# Design review: a minibinder against a Leptospira ribonuclease

The binder covered a largely hydrophobic surface of a Leptospira ribonuclease, made up of an exposed strand edge, a neighbouring cluster of phenylalanines and a positively charged helix at the rim.

Target sequence: MPEFVCFSFDEAGRGTLAGPVAIGCVSFSRKTLERIKAGEILKGLRDSKKIPEPKRLPLRQEILELATYWHVSFVSAKFIDKFNINQAIFYGINRALPKHLTKFRPSGLQYFLGTNTSKHPIGKKTKSKETSNGEDWQKPITHQGERKPFLFLDGNYKLKIQTPIGGYLSIPKGDDLVPSISAASILAKTYRDEYMERMDGKYPGYGFAKHKGYGTEEHREALRKLGISPIHRLSFCDFLRREGSEPSLFSN

Starting binder, 64 residues: MRRRRSVTIVAAVDADSASAARLARELVRLIRRAVGTARIRLVGWTPEALRSSPGPVRLRFRVV

A model of the two together, with the target as the first chain:
């Protein structure tokens, strides 16, 4: 019976006028997944948008302790402008995968247990000795006998990934249907929200701490007064061009 | 009578058509592990022609 090494993904901030898109990645062992489904751990796990804000951070902490692997990738507004939002998400997924899986050996397991392999500093690192629920993915399970990751994706993506993978599932409403995707959504949402709160301090007056970069009327009014910031997605701010404003007003 | 929820899950695998057929049974197990108790049916795949070498194959599953 083949066993897949499974990694679940969701994004946050796809439609925002400012800030990065965040890609959450989570892997749980089979035993951990069984306990989640039995209601023993990670109670209340669902789509991050449907979880009351005070309950998200306790769930995040529990996810970080229980996951065999987790990662959060940020992809910048400049990348999104240069390419597009879909390419940014695919890039973030590719970067979130453990880079050594196609050459995996049993001794490499601890590289992937809760490690932060992202360039983003807000990811969490774990010690190599921390408990592993990831023994299920130590064995080769690929078409060619090599161990390759298998991806669980929220929505209807038609994925192009440069990293060798065994395959993927595109699961509509997966962030509420699949517990591991729900966990990825919480990581993506909560770490991105923290980033936008820091950006409120760095670029005051836009309201980033409140609206997290989404195109609320408050945010649009701030753009008319202050112009764009360095973290705004110029390609998403077309309304300024129609109103006679140029997105390049913010300089310095 | 309660309205049932139905979704179509698409699996994409790097396999030939014969390997994809064998993997369909494993994919049902994987979907059930991820989604929980549900009725899962393979409703089609592409490409349907036989190939001798690995390549992308897409399988569609209806999950109720």
């Amino acid at each position: 019976m083949p066993e897949f090494v499974c990694f679940s993904f969701d994004e946050a901030g796809r439609g925002t006028l400012a800030g990065p898109v965040a890609i959450g990645c989570v892997s749980f062992s089979r035993k951990t997944l069984e306990r989640i489904k039995a209601g023993e751990i990670l109670k209340g796990l669902r789509d991050s948008k449907k979880i009351p804000e005070p309950k998200r951070l306790p769930l995040r902490q529990e996810i970080l302790e229980l996951a065999t692997y987790w990662h959060v990738s940020f992809v910048s507004a400049k990348f999104i402008d240069k390419f597009n939002i879909n390419q940014a998400i695919f890039y973030g997924i590719n970067r979130a995968l453990p880079k050594h899986l196609t050459k995996f050996r049993p001794s490499g397991l601890q590289y992937f247990l809760g490690t932060n392999t992202s360039k983003h500093p807000i990811g969490k690192k774990t010690k190599s000795k921390e408990t592993s629920n990831g023994e299920d993915w130590q064995k080769p399970i690929t078409h060619q006998g090599e161990r390759k990751p298998f991806l669980f994706l929220d929505g209807n993506y038609k994925l192009k990934i440069q990293t060798p993978i065994g395959g993927y599932l595109s699961i509509p409403k997966g962030d509420d249907l699949v517990p591991s995707i729900s966990a990825a959504s919480i990581l993506a949402k909560t770490y991105r929200d923290e980033y936008m709160e820091r950006m409120d301090g760095k670029y005051p007056g836009y309201g980033f701490a409140k609206h997290k970069g989404y195109g609320t009327e408050e945010h649009r009014e701030a753009l008319r007064k202050l112009g764009i910031s360095p973290i705004h997605r110029l390609s998403f701010c077309d309304f300024l061009r129609r109103e006679g404003s140029e997105p390049s007003l913010f300089s310095n | 009578m309660r309205r049932r929820r139905s979704v179509t899950i698409v699996a994409a695998v790097d396999a030939d058509s014969a390997s994809a057929a064998r993997l369909a049974r494993e994919l049902v197990r994987l979907i059930r592990r991820a989604v929980g108790t549900a009725r899962i049916r393979l409703v089609g795949w592409t490409p349907e022609a036989l190939r001798s070498s690995p390549g992308p194959v897409r399988l569609r599953f209806r999950v109720v």

The binder's first strand paired with the target's edge strand through backbone hydrogen bonds, from binder V10 to target S170 and from binder A12 to target Y168. Its first helix lay across target F4, F150 and F152 and reached target R30 and K37 at the rim. All structures and outcomes described here are computed predictions, untested by experiment.

## 1. L30I

L30I left computed binding about the same and was not kept. Leucine in the binder's helix had touched target F4, F150 and F152, whereas isoleucine reached only F4 and F152. A differently branched hydrophobic side chain of equal size appeared to be tolerated.

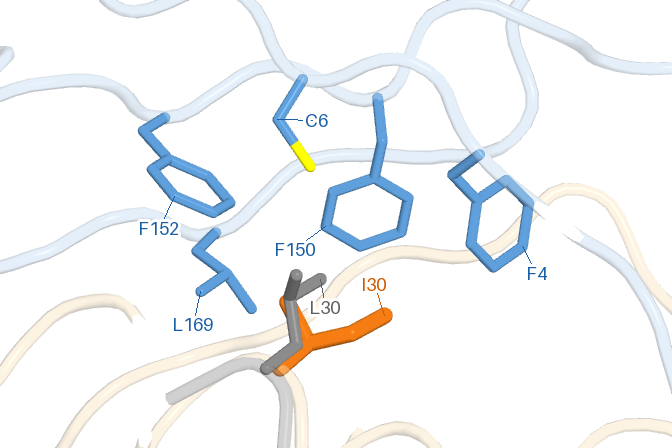
L30I near target F4, F150 and F152, with the old side chain in gray, the new one in orange and target residues in blue. Dashes in these pictures mark polar contacts in a single prediction; the discussion ignores those that don't recur across predictions.

## 2. M1L

With M1L, computed binding went up, making this the best design so far. Neither residue at this position in the binder's terminal loop made a lasting contact with the target. Binder R33 gained a contact with target C6, but the contacts did not clearly explain the improvement.

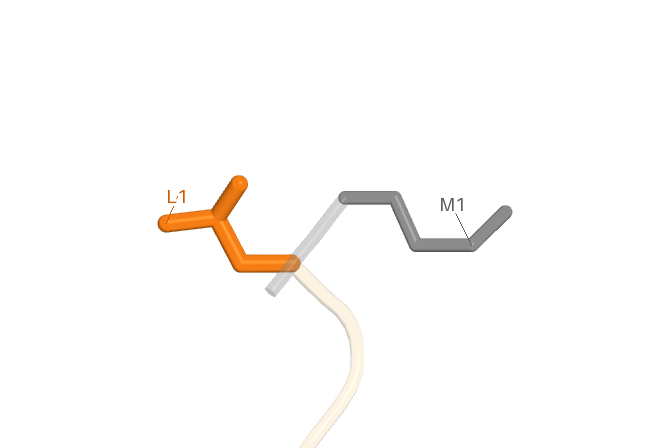
M1L, with the old binder laid onto the new pose and no target residue close enough to be drawn.

## 3. V10G

V10G sent computed binding sharply down and was discarded. Binder V10 had formed a backbone hydrogen bond with target S170, and the variant could not be placed reliably on the target. Glycine can make the same bond, so the likelier cause was its flexibility, which tends to destabilize a strand that valine supports.

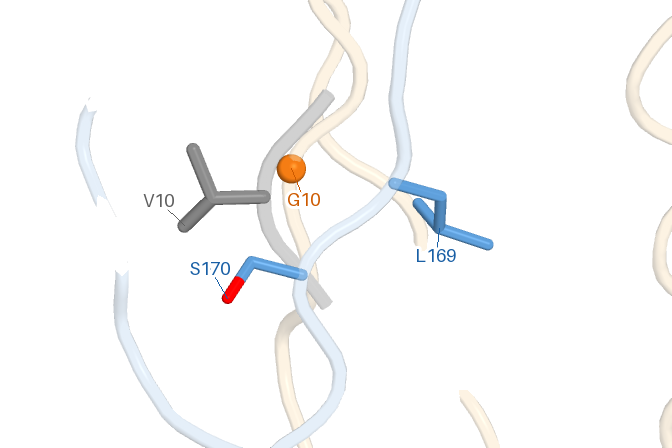
V10G beside target L169 and S170.

## 4. V7L/I9V

Under V7L/I9V, computed binding fell steeply, and the pair was dropped. In the binder's first strand, V7 had rested against target L177, and I9 against target L169 and I171. The variant had no dependable bound arrangement. Lengthening one side chain while shortening the other may have spoiled a close fit, though their effects could not be separated.

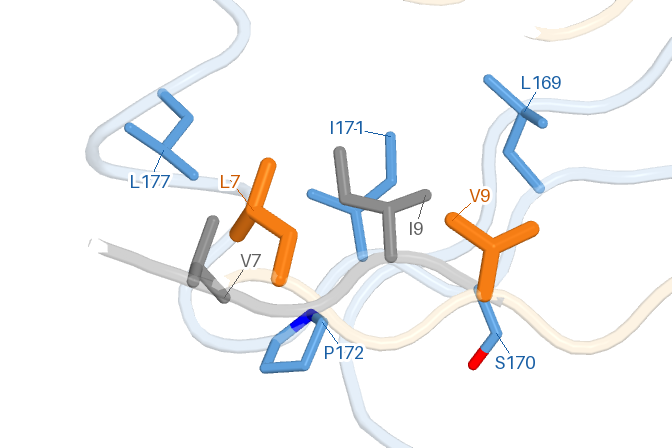
V7L/I9V laid onto the earlier design's pose, near target L169, I171, P172 and L177.

## 5. L27P

L27P brought a large drop in computed binding and was rejected. Binder L27 had leaned on target F150, and with proline the binder's placement became uncertain. Proline lacks the backbone hydrogen that a helix needs, so it probably distorted the helix as well as removing a hydrophobic contact.

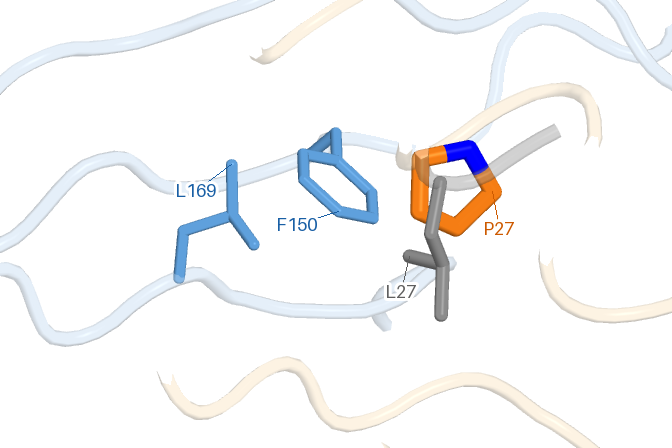
L27P near target F150 and L169.

## 6. I9V/I31T

After I9V/I31T, computed binding was far lower, and neither mutation was retained. Binder I9 in the strand and I31 in the helix had both met target L169, with I9 also reaching I171. No trustworthy pose emerged for the variant. A smaller valine and a more polar threonine may together have covered this hydrophobic patch too poorly.

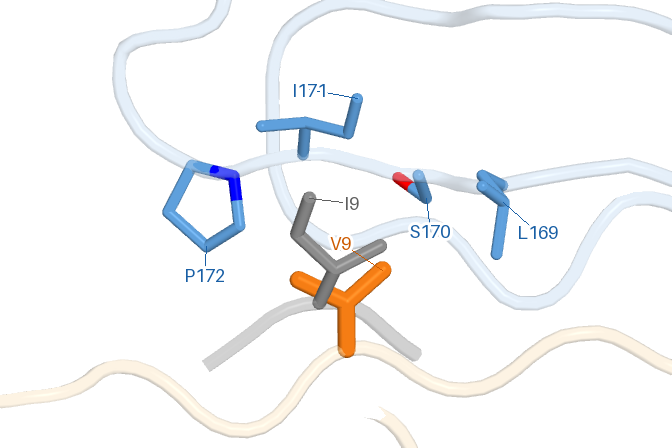
I9V beside target L169, S170, I171 and P172.

## 7. V7T

V7T lowered computed binding and was set aside. The binder's valine had contacted target L177, while threonine met target P172 instead. Contacts from binder R33 to target C6 and from binder A34 to target V178 also disappeared. Threonine resembles valine in shape, so its hydroxyl was a plausible liability in these nonpolar surroundings.

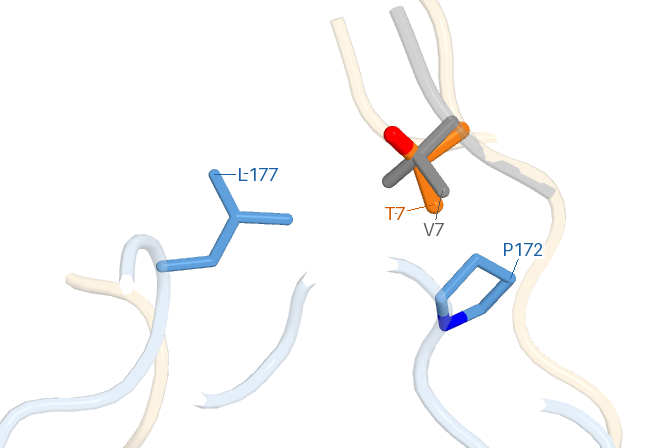
V7T near target P172 and L177.

## 8. A12I/L27K

A12I/L27K took computed binding a long way down and was not adopted. Binder A12 had paired with and lain against target Y168, and binder L27 had touched target F150. The variant's position on the target was unresolved. Extra bulk beside the tyrosine, a charge beside the phenylalanine, or both could have been responsible.

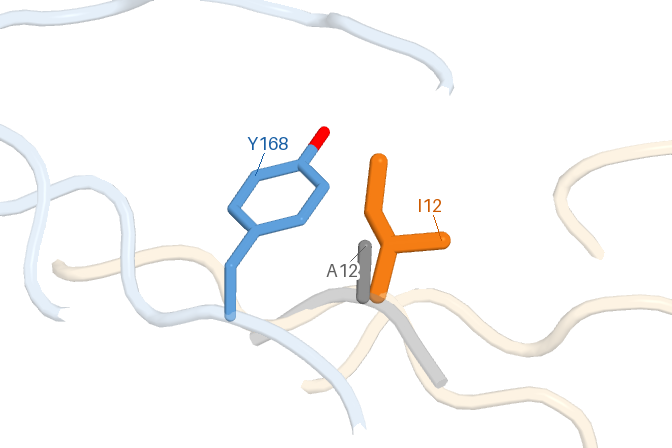
A12I beside target Y168, with the variant laid onto the earlier design's pose.

## 9. V7K

With V7K, computed binding went down, so valine stayed. Lysine still reached target L177, but target L169 lost its contact with binder I9 and gained one with binder A11. Binder R33 also lost target C6. As with threonine, a polar group at this strand position seemed to unsettle the packing elsewhere.

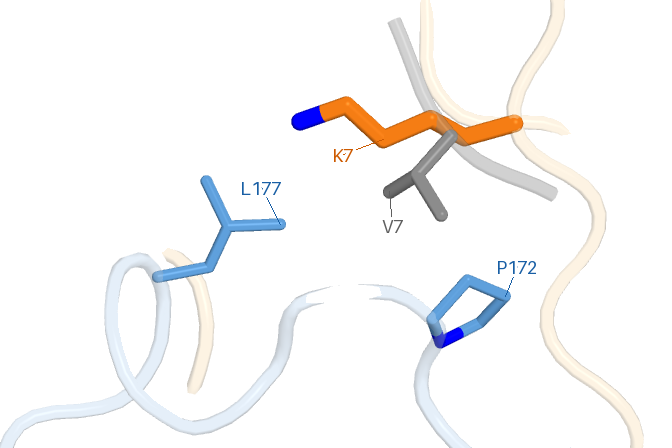
V7K near target P172 and L177.

## 10. R33D

R33D made no appreciable difference to computed binding, and the best design so far stood. Arginine in the binder's helix had touched target C6 and L33 while sitting near the like charge of target R30. Aspartate only grazed target K37. Relief from repulsion may have been offset by the loss of packing.

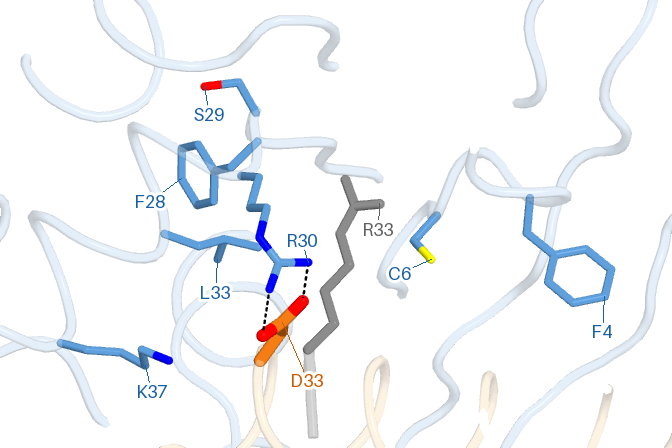
R33D among target C6, R30, L33 and K37.

## 11. D14E/R33D

D14E/R33D raised computed binding, and both mutations joined M1L in the best design so far. This time binder D33 formed a salt bridge with target R30, replacing arginine's like-charge encounter and its contacts with target C6 and L33. Binder position 14, in the first strand, went from brushing target Q138 and K139 to brushing G166. Binder L30 gained target C6, while binder A34 lost target V178.

The salt bridge offered a plausible explanation, but R33D alone had been neutral and D14E was never tried alone, so the gain belonged to the pair.

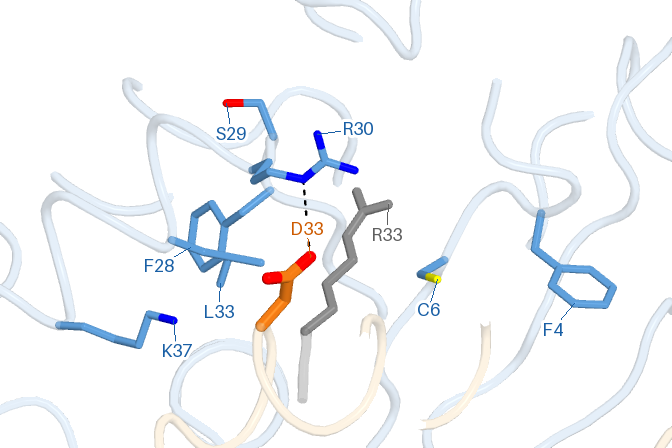
R33D with target C6, R30, L33 and K37 nearby.

## 12. L23F

L23F moved computed binding down and was not carried forward. Both leucine and phenylalanine at this binder helix position touched target F4, so the contacts did not explain the loss. The larger, stiffer ring may simply have fitted less well.

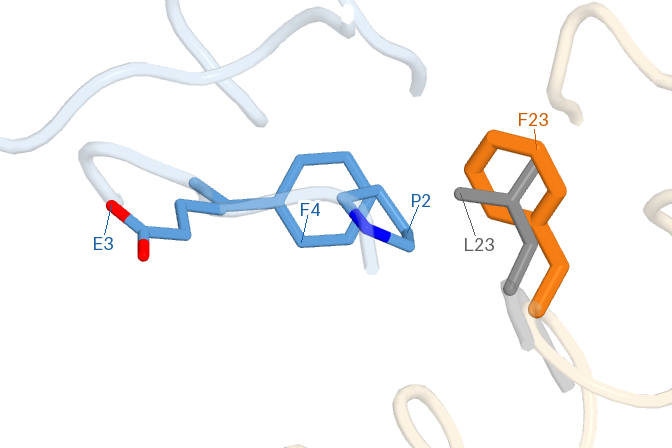
L23F beside target P2, E3 and F4.

## 13. A12E

A12E reduced computed binding, and alanine was retained. The binder's glutamate kept the backbone pairing and packing with target Y168 and added another hydrogen bond to it, but lost alanine's contact with target I161. Binder A11 gained target L169. The extra bond may not have repaid the cost of putting a larger, charged group on a mostly nonpolar surface.

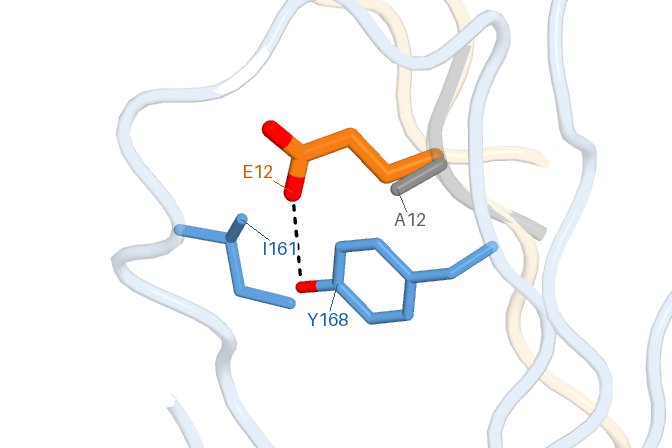
A12E near target I161 and Y168.

## 14. L23N/D33F

With L23N/D33F, computed binding dropped heavily, and both helix mutations were discarded. Binder N23 lost leucine's contact with target F4. Binder F33 lay against target R30, L33 and E34, but the salt bridge was gone.

The binder also shifted, losing its V10 backbone bond to target S170, its V7 contact with target P172 and its V13 contact with target F150. Removing a hydrophobic contact and a charge pair together may have loosened the whole interface.

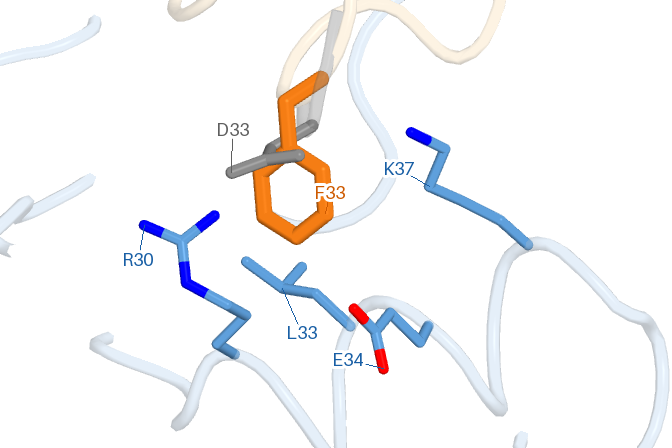
D33F among target R30, L33, E34 and K37.

## 15. L30I

L30I, now made on the M1L/D14E/R33D background, pushed computed binding up and gave a new best design so far. The binder's leucine had touched target F4, C6 and F150, and isoleucine kept F4 and C6 while exchanging F150 for F152.

The same mutation had been neutral in step 1, where neither side chain reached target C6. The intervening mutations may have seated the helix in a way that better suited isoleucine's branching.

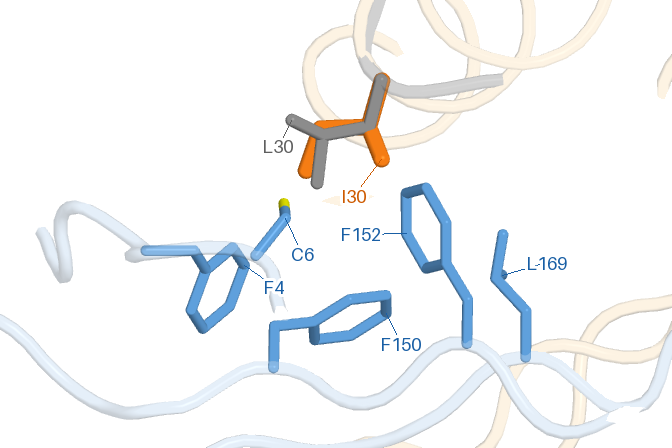
L30I among target F4, C6, F150 and F152.

## 16. V10T/A12L

V10T/A12L drove computed binding far down and was rejected. Binder T10 lost the backbone bond to target S170 and only skimmed the edge strand. Binder L12 stayed paired with target Y168 and added a contact with I161.

Elsewhere, binder R58 lost its hydrogen bond to target Y168, binder E26 lost target F4, and binder R5 approached the like charge of target K173. New contacts from binder A11 to target L169 and binder L27 to target F4 evidently did not compensate. Together, the mutations probably disturbed the strand pairing.

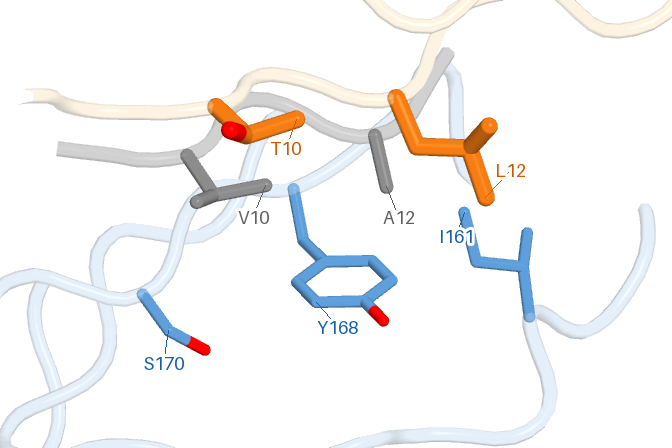
V10T/A12L beside target I161, Y168 and S170.

## 17. A12L/S53G

A12L/S53G produced a steep fall in computed binding and was not kept. Binder L12 again held target Y168 and reached I161, while binder loop position 53 had no consistent target contact before or after. Binder R58 again lost its bond to target Y168, and binder R29 came near the like charge of target R30. The repeated loss suggested crowding by leucine around the tyrosine, although a more flexible glycine loop could also have contributed.

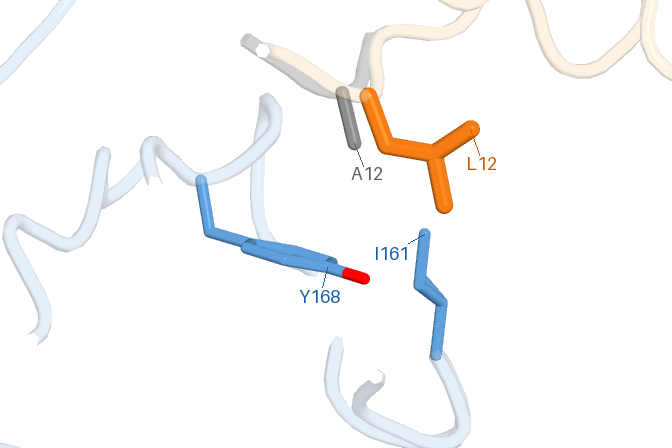
A12L near target I161 and Y168.

## The resulting design and what the target wants

The best design overall came from step 15 and carried M1L/D14E/L30I/R33D. Its computed binding was far above that of the start, and its interface was predicted with confidence.

Final sequence: LRRRRSVTIVAAVEADSASAARLARELVRIIRDAVGTARIRLVGWTPEALRSSPGPVRLRFRVV

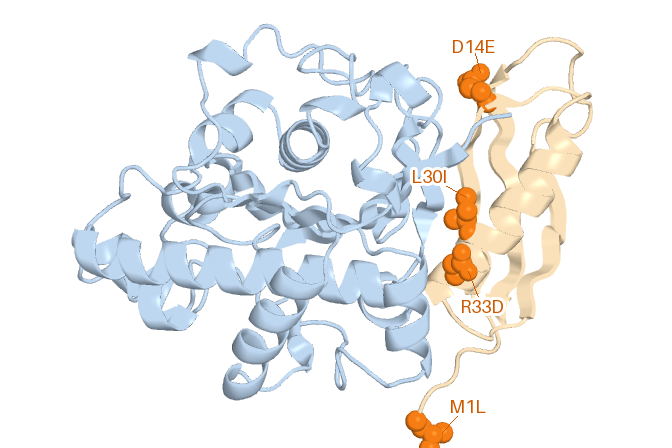
The whole final complex, with the target in pale blue, the binder in pale orange and side chains that differ from the start as orange spheres.

Along the target's edge strand, the predictions favored a binder strand that kept its backbone bonds to target S170 and Y168. That meant a strand-forming valine at binder position 10 and a small alanine at 12, with binder R58 also hydrogen bonded to the tyrosine. Aliphatic side chains at binder positions 7, 9, 31 and 35 covered the patch formed by target L169, I171, P172 and L177.

Over the target's phenylalanine cluster, they favored an intact binder helix presenting L23, L27, I30 and A34. At the rim, they favored aspartate at binder position 33 opposite target R30, in combination with binder E14. Leucine at binder position 1 helped for no clear structural reason.

The predictions argued against glycine in the pairing strand, proline in the helix, polar side chains at binder position 7 and phenylalanine at 23. Every variant that enlarged binder position 12 or shortened position 9 also lost computed binding, although only A12E was tested alone. Neutral mutations were worth revisiting, since both L30I and R33D entered the best design once other positions had changed.